Nanobody variants against bacteriophage lambda head decoration protein D

The target was bacteriophage lambda head decoration protein D: MRRQKITVTTAADGSATVYSPRLSGKIHSIHYVKGDYVDGVDFAITAEATGENLWTEANVNASAVRYPRVPTHSPAGAAALYAAGGTGVLASPGLANDRVKIVLAQGGASKTGTFHVLVD

Starting nanobody, numbered sequentially along the chain: EVQLVESGGGVVQPGGSLRLSCAASGFTFSFYFMEWVRQAPGKGPEWVSSIGQDGRTILYADSVKGRFTISRDNSKNTLYLQMNSLRPEDTALYYCARGKAGAGYGGRGSYDYSSQGTLVTVSS

Co-folded model of the target and the binder:
Amino acid sequence: MRRQKITVTTAADGSATVYSPRLSGKIHSIHYVKGDYVDGVDFAITAEATGENLWTEANVNASAVRYPRVPTHSPAGAAALYAAGGTGVLASPGLANDRVKIVLAQGGASKTGTFHVLVD
Amino acid sequence: EVQLVESGGGVVQPGGSLRLSCAASGFTFSFYFMEWVRQAPGKGPEWVSSIGQDGRTILYADSVKGRFTISRDNSKNTLYLQMNSLRPEDTALYYCARGKAGAGYGGRGSYDYSSQGTLVTVSS
Repeated sequence: MRRQKITVTTAADGSATVYSPRLSGKIHSIHYVKGDYVDGVDFAITAEATGENLWTEANVNASAVRYPRVPTHSPAGAAALYAAGGTGVLASPGLANDRVKIVLAQGGASKTGTFHVLVD
Repeated sequence: EVQLVESGGGVVQPGGSLRLSCAASGFTFSFYFMEWVRQAPGKGPEWVSSIGQDGRTILYADSVKGRFTISRDNSKNTLYLQMNSLRPEDTALYYCARGKAGAGYGGRGSYDYSSQGTLVTVSS
């Protein structure tokens, strides 16, 4: 397992867009360390090449950890479920020579927080 | 305050077309999956389609594949549903919804805010 630290410093309008180095593997978890952002931060974290959502959250007031999950499907393309009409079978999102894109808003002017992306 | 306001519903003959629009405000539109959901009379809500933040992830219910097209314009904070080859069983209250914030994809019909809905009636 590798840990990629991404430091995110906002512009004067409270926004930022940053990218990780290129990573490969399955995303185990993403750890947000608030730092000195103001309360009410919004962010969207995606895979740059595929556009897949990794973590979106609004009005964030504290450090947090998330374990991103995506749906799976049968070989024929039907959703994979644990039971008929039930909970989907989920997997970790993958990166293949891809960057994590972090877009942040409402963080306060020139404030800094940190994301740690754990990749298997 | 999160607001979603849809328009474009009405009465149409079988085989006809309608285009629904959903104007979003009070949140950063480009951060969220957006969804269309419908509710036919006497039935529970039925997920119709989802679209990811940049428009690249697109999903449809099997019942509408090939007939409906979801799209979004992040510069206008607007979600669209183009409905072609309409059938009487498409008659429902259609509403747009903001996908739940979260890590990964929240699943079909997983939303935290929805519009009031616009009625689509398909009858001869």

All structures and binding effects described here were predicted by computation, not measured.

Trial 1 changed R to K at binder position 56, where arginine hydrogen-bonded to the backbone of target loop residues E48 and A49. The variant was predicted to bind much more tightly and became the baseline. Lysine kept the bond to E48 and lay against target G51, so its shorter, slimmer side chain may have fitted this loop better.

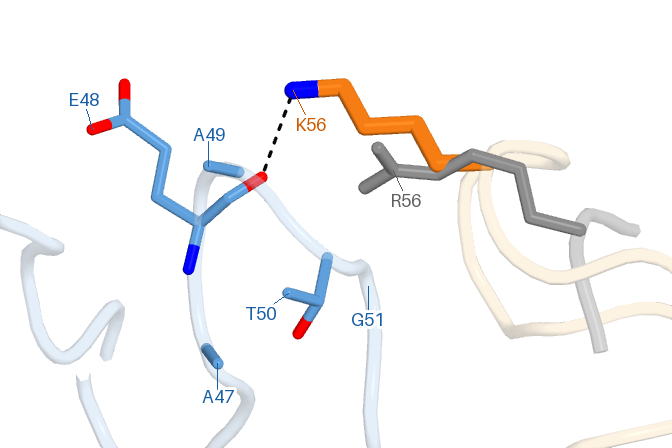
R (gray) to K (orange) at binder position 56, with target residues A47 through G51 in blue. These views use one predicted model apiece and draw its polar contacts as dashes; the discussion ignores those that don't recur across predictions.

Trial 2 combined K to R at position 56, T to R at 57 and A to G at 103. Binder K56 and T57 had bonded to the target's E48–G51 backbone, while A103 touched target W55, R66 and P68 and shared a backbone hydrogen bond with R69. The combination was far inferior by the score. It could not be placed reliably on the target, leaving the cause unresolved.

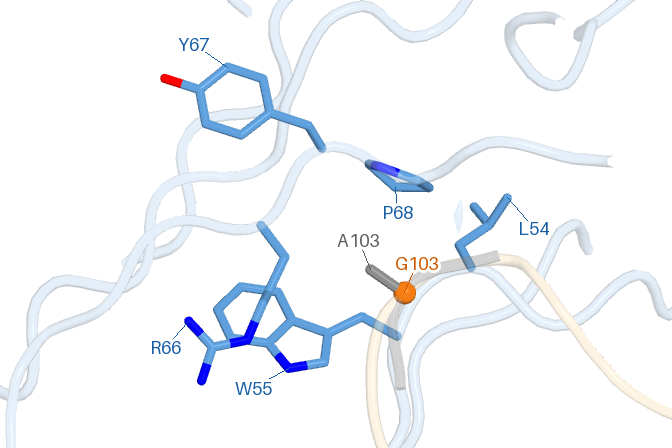
A to G at binder position 103, near target W55, R66 and P68.

Trial 3 changed F to W at position 33, K to R at 56 and A to L at 103. The old residues touched target N53, the E48 loop and the W55/R66/P68 patch, respectively. These mutations were computed to be strongly unfavorable. No dependable complex emerged; all three added bulk, so crowding was one possible cause.

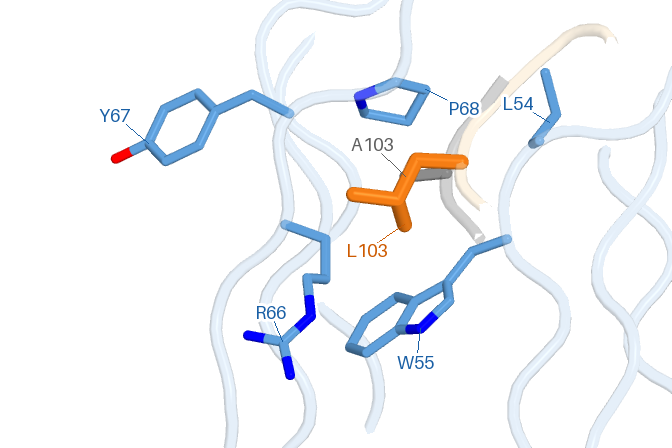
A to L at binder position 103, near target W55, R66 and P68.

Trial 4 changed F to I at position 31, Y to T at 32 and Q to N at 53. Binder F31 had covered target strand residues D42–A44 and V103–A105, Y32 rested on target T56, and Q53 hydrogen-bonded to target N53 and T56. Predicted binding was much weaker. I31 reached only D42–A44, T32 had no lasting contact, and the new asparagine lost both of glutamine's bonds. Binder G104 also lost its bond to target N53. The smaller side chains probably gave up more than was gained from a new hydrogen bond (binder T28 to target D42) and salt bridge (binder D54 to target K101).

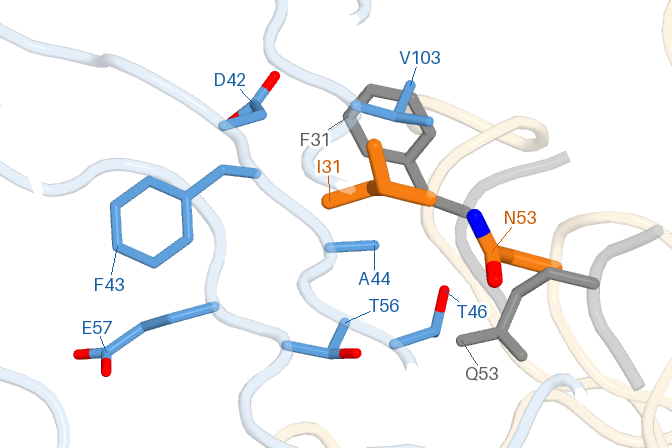
F to I at binder position 31 and Q to N at 53, with target D42–A44, T56 and V103.

Trial 5 changed G to D at position 107, which only grazed target P71. The mutation was computed to be highly unfavorable. Aspartate grazed the same residue, so the contacts did not explain the loss.

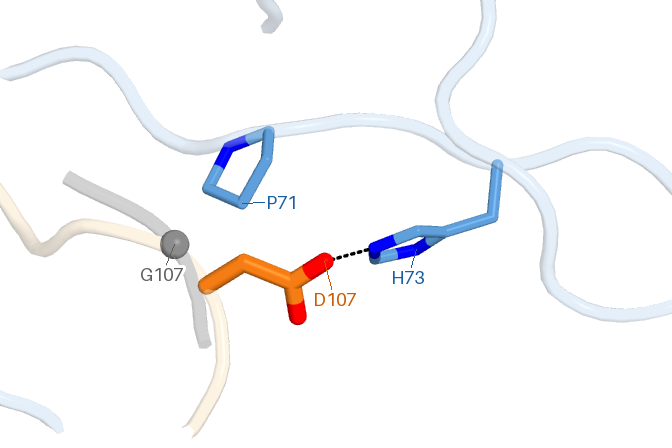
G to D at binder position 107, beside target P71 and H73.

Trial 6 changed only A to L at position 103, where alanine sat against target W55, R66 and P68. By the score, this was far inferior to the baseline. Leucine kept W55 and R66 but lost P68. Backbone bonds from binder positions 103 and 105 to target R69, and from F31 to target T56, also disappeared, suggesting that the larger side chain pushed the binder out of position.

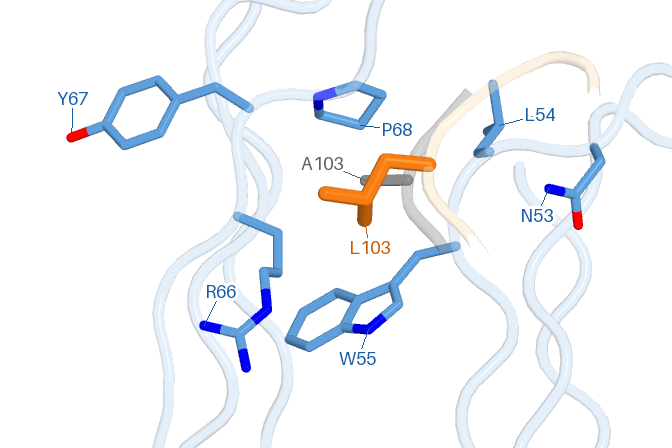
A to L at binder position 103, among target N53–W55 and R66–P68.

Trial 7 changed Y to F at position 32, T to S at 57 and A to R at 101. Binder Y32 contacted target T56, A101 brushed it, and T57 bonded to the backbone of target T50 and G51. The variant was predicted to bind far more weakly. F32 kept its contact, but S57 lost the bonds, R101 only skimmed target T56–A58, and binder G102 lost its bond to target N53. The missing bonds may have contributed, though no single mutation could be blamed.

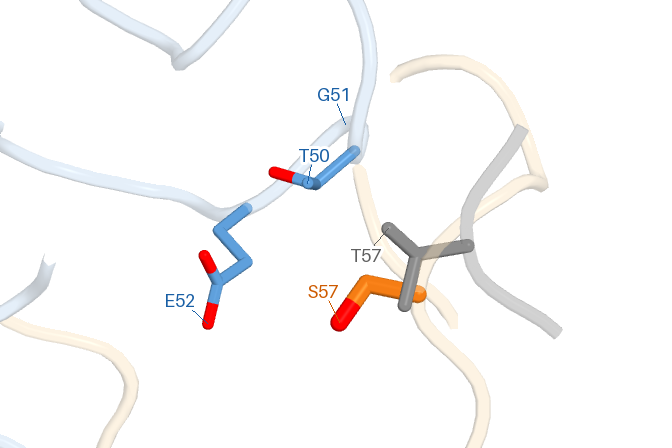
T to S at binder position 57, beside target T50, G51 and E52.

Trial 8 changed G to I at position 107, at the edge of target P71. The computed effect was strongly unfavorable, and isoleucine made no consistent target contact. Since both charged and hydrophobic replacements fared badly, the binder loop may have needed glycine's backbone freedom.

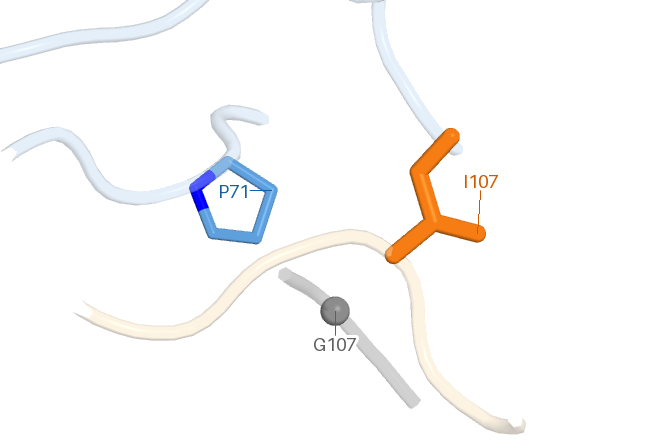
G to I at binder position 107, with target P71.

Trial 9 changed only A to G at position 103, removing the methyl group facing target W55, R66 and P68. The variant was far inferior by the score and had no reliable binding arrangement. The methyl probably filled a small space, restrained the loop, or both.

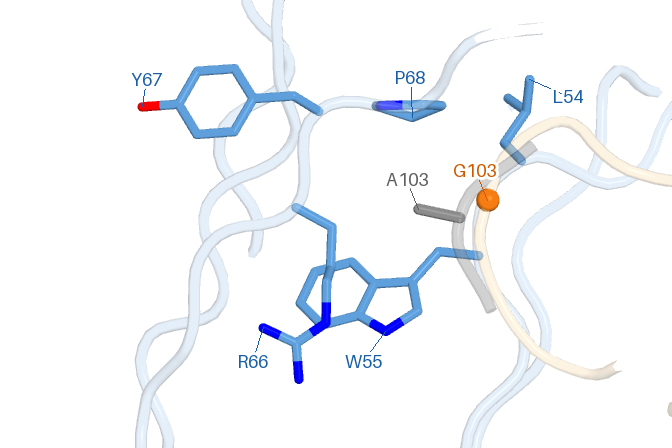
A to G at binder position 103, with target L54, W55 and R66–P68.

Trial 10 changed T to Y at position 57, A to L at 101 and G to T at 102. T57 had bonded to target T50 and G51, A101 lightly touched target T56, and the G102 backbone bonded to target N53 and T56. Predicted binding was weaker. Y57 lay against target G51 and E52, and L101 against target T56 and E57, but binder positions 102 and 31 both lost their backbone bonds to T56. Added bulk at 101 or 102 may have disturbed that close approach.

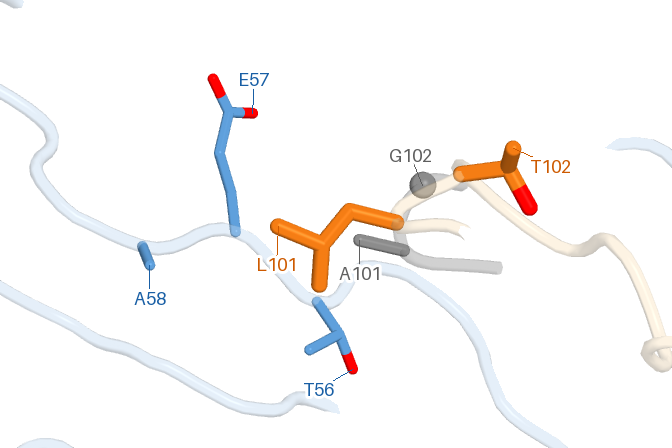
G to T at binder position 102 and A to L at 101, with target T56–A58.

Trial 11 changed only T to Y at position 57, where threonine hydrogen-bonded to the backbone of target T50 and G51. The mutation was computed to be favorable and joined the baseline. Tyrosine exchanged those bonds for packing against target G51 and E52, plausibly because glycine leaves the backbone exposed to a flat ring. This pointed to the other mutations as the source of the loss in trial 10.

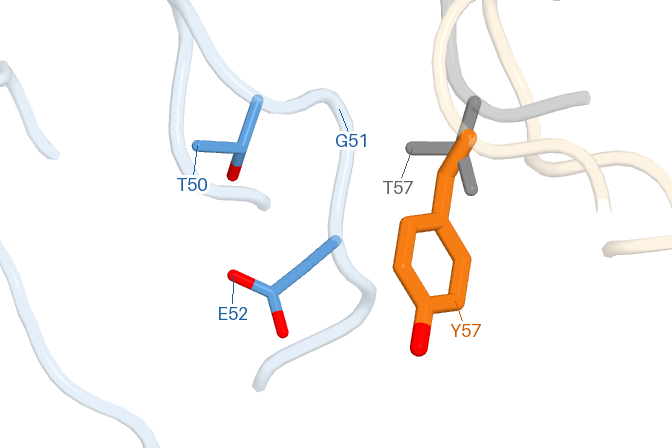
T to Y at binder position 57, beside target T50, G51 and E52.

Trial 12 changed A to G at position 103 in the new baseline, where alanine still met target W55, R66, P68 and R69. The variant was predicted to bind much more weakly. Glycine only brushed target L54, W55 and R66, and binder G102 and G104 lost their bonds to target N53. New contacts from binder Q53 to target T46 and Y105 to target L90 apparently did not compensate for a poorly seated loop.

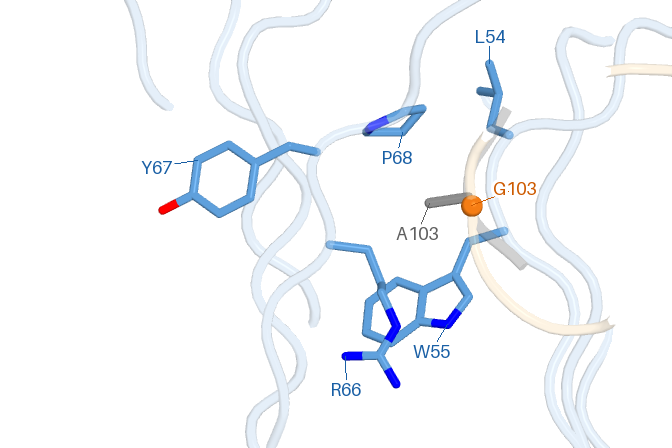
A to G at binder position 103, near target L54, W55, R66 and P68.

Trial 13 changed Y to T at position 57, G to S at 102 and A to L at 103. Y57 had rested on target G51 and E52, G102 bonded to target N53 and T56, and A103 occupied the target's W55 patch. The result was far inferior by the score, with no trustworthy complex to inspect. Earlier comparisons had disfavored both T57 and L103, so the effect of serine remained unknown.

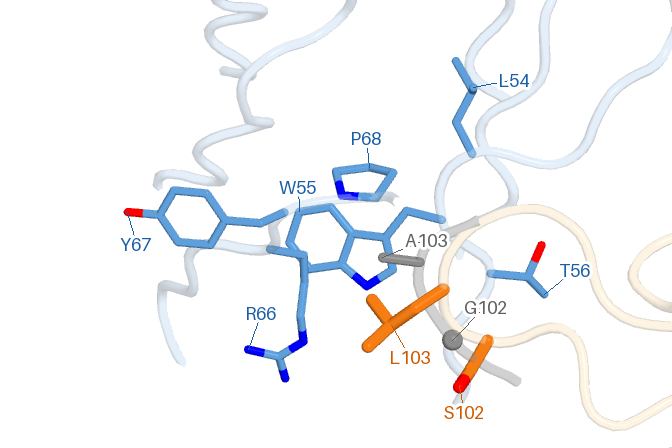
A to L at binder position 103 and G to S at 102, with target L54–T56 and R66–P68.

Trial 14 changed Y to L at position 32, F to I at 33 and Y to F at 57. In the baseline, Y32 touched target T56, F33 had no persistent target contact, and Y57 covered target G51 and E52. The variant was predicted to bind more tightly, and all three mutations were carried forward. I33 packed against target N53, and F57 kept the ring's contacts, suggesting that the hydroxyl was dispensable. L32 only grazed target T56, and binder Q53 lost its bond to that residue. The gain could not be assigned to one mutation.

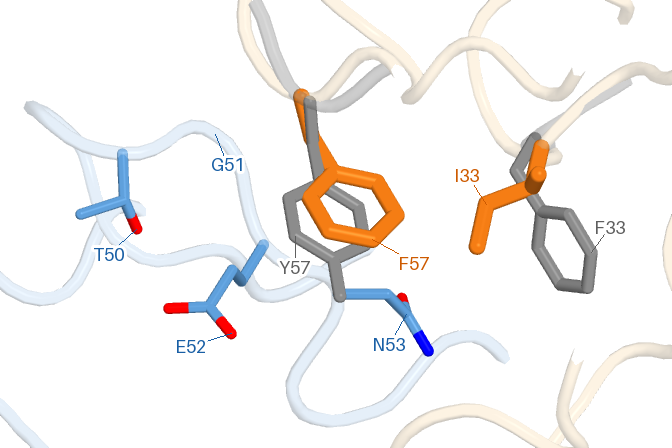
Y to F at binder position 57 and F to I at 33, with target T50–N53.

Trial 15 changed A to L at position 103 in this baseline, where alanine contacted target W55, R66 and P68 and bonded to R69. The mutation was computed to be very unfavorable. Leucine retained the backbone bond this time but again lost P68, consistent with a space too small for it to settle into.

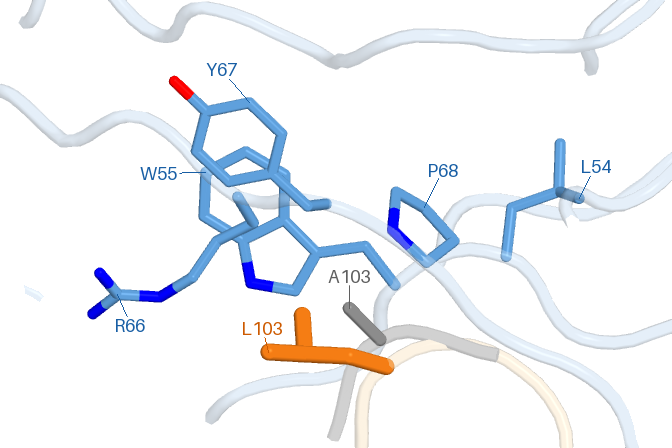
A to L at binder position 103, beside target W55 and R66–P68.

Trial 16 changed L to Y at position 32, Q to H at 53 and G to S at 104. L32 had skimmed target T56, Q53 bonded to target N53, and the G104 backbone bonded to target N53 and L54. Predicted binding was far weaker, and the binder's placement was uncertain. Disruption around target N53 was possible but could not be confirmed.

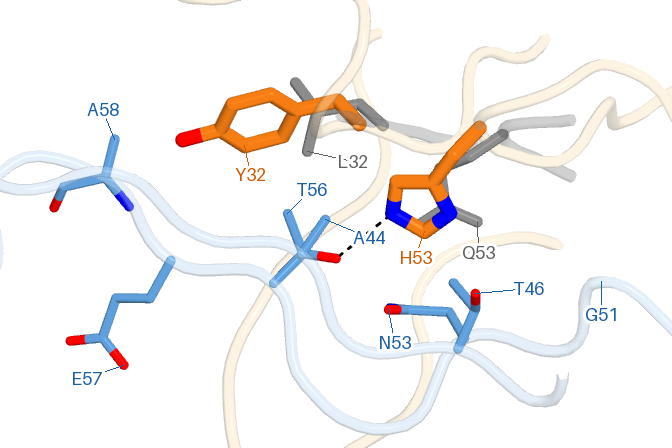
Q to H at binder position 53 and L to Y at 32, with target T46, N53 and T56.

The best design came from trial 14 and was far superior to the start by the score, with a confidently predicted interface. It carried Y to L at position 32, F to I at 33, R to K at 56 and T to F at 57.

Final sequence: EVQLVESGGGVVQPGGSLRLSCAASGFTFSFLIMEWVRQAPGKGPEWVSSIGQDGKFILYADSVKGRFTISRDNSKNTLYLQMNSLRPEDTALYYCARGKAGAGYGGRGSYDYSSQGTLVTVSS

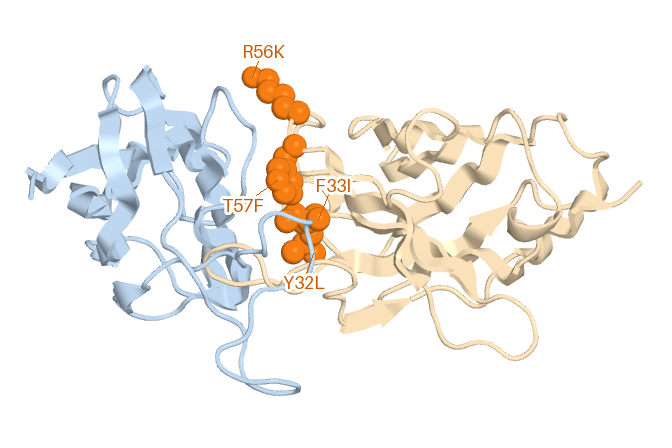
The final complex, with the target pale blue, the binder pale orange and side chains differing from the start as orange spheres.

Overall, the predictions favored a binder whose residues 102–105 lay close enough for backbone hydrogen bonds to target N53, L54, T56 and R69, with Y105 against target P71. Alanine suited position 103, facing target W55, R66 and P68. Along the target's E48–E52 loop, they favored lysine over arginine at binder position 56 and an aromatic ring at 57. The best design also kept F31 across the target strands, Q53 and I33 against target N53, and glycines at 102 and 104, although these positions were only varied in combinations. The clearest things to avoid, by prediction, were shrinking or enlarging A103 and replacing G107, despite how little of the target that glycine touched.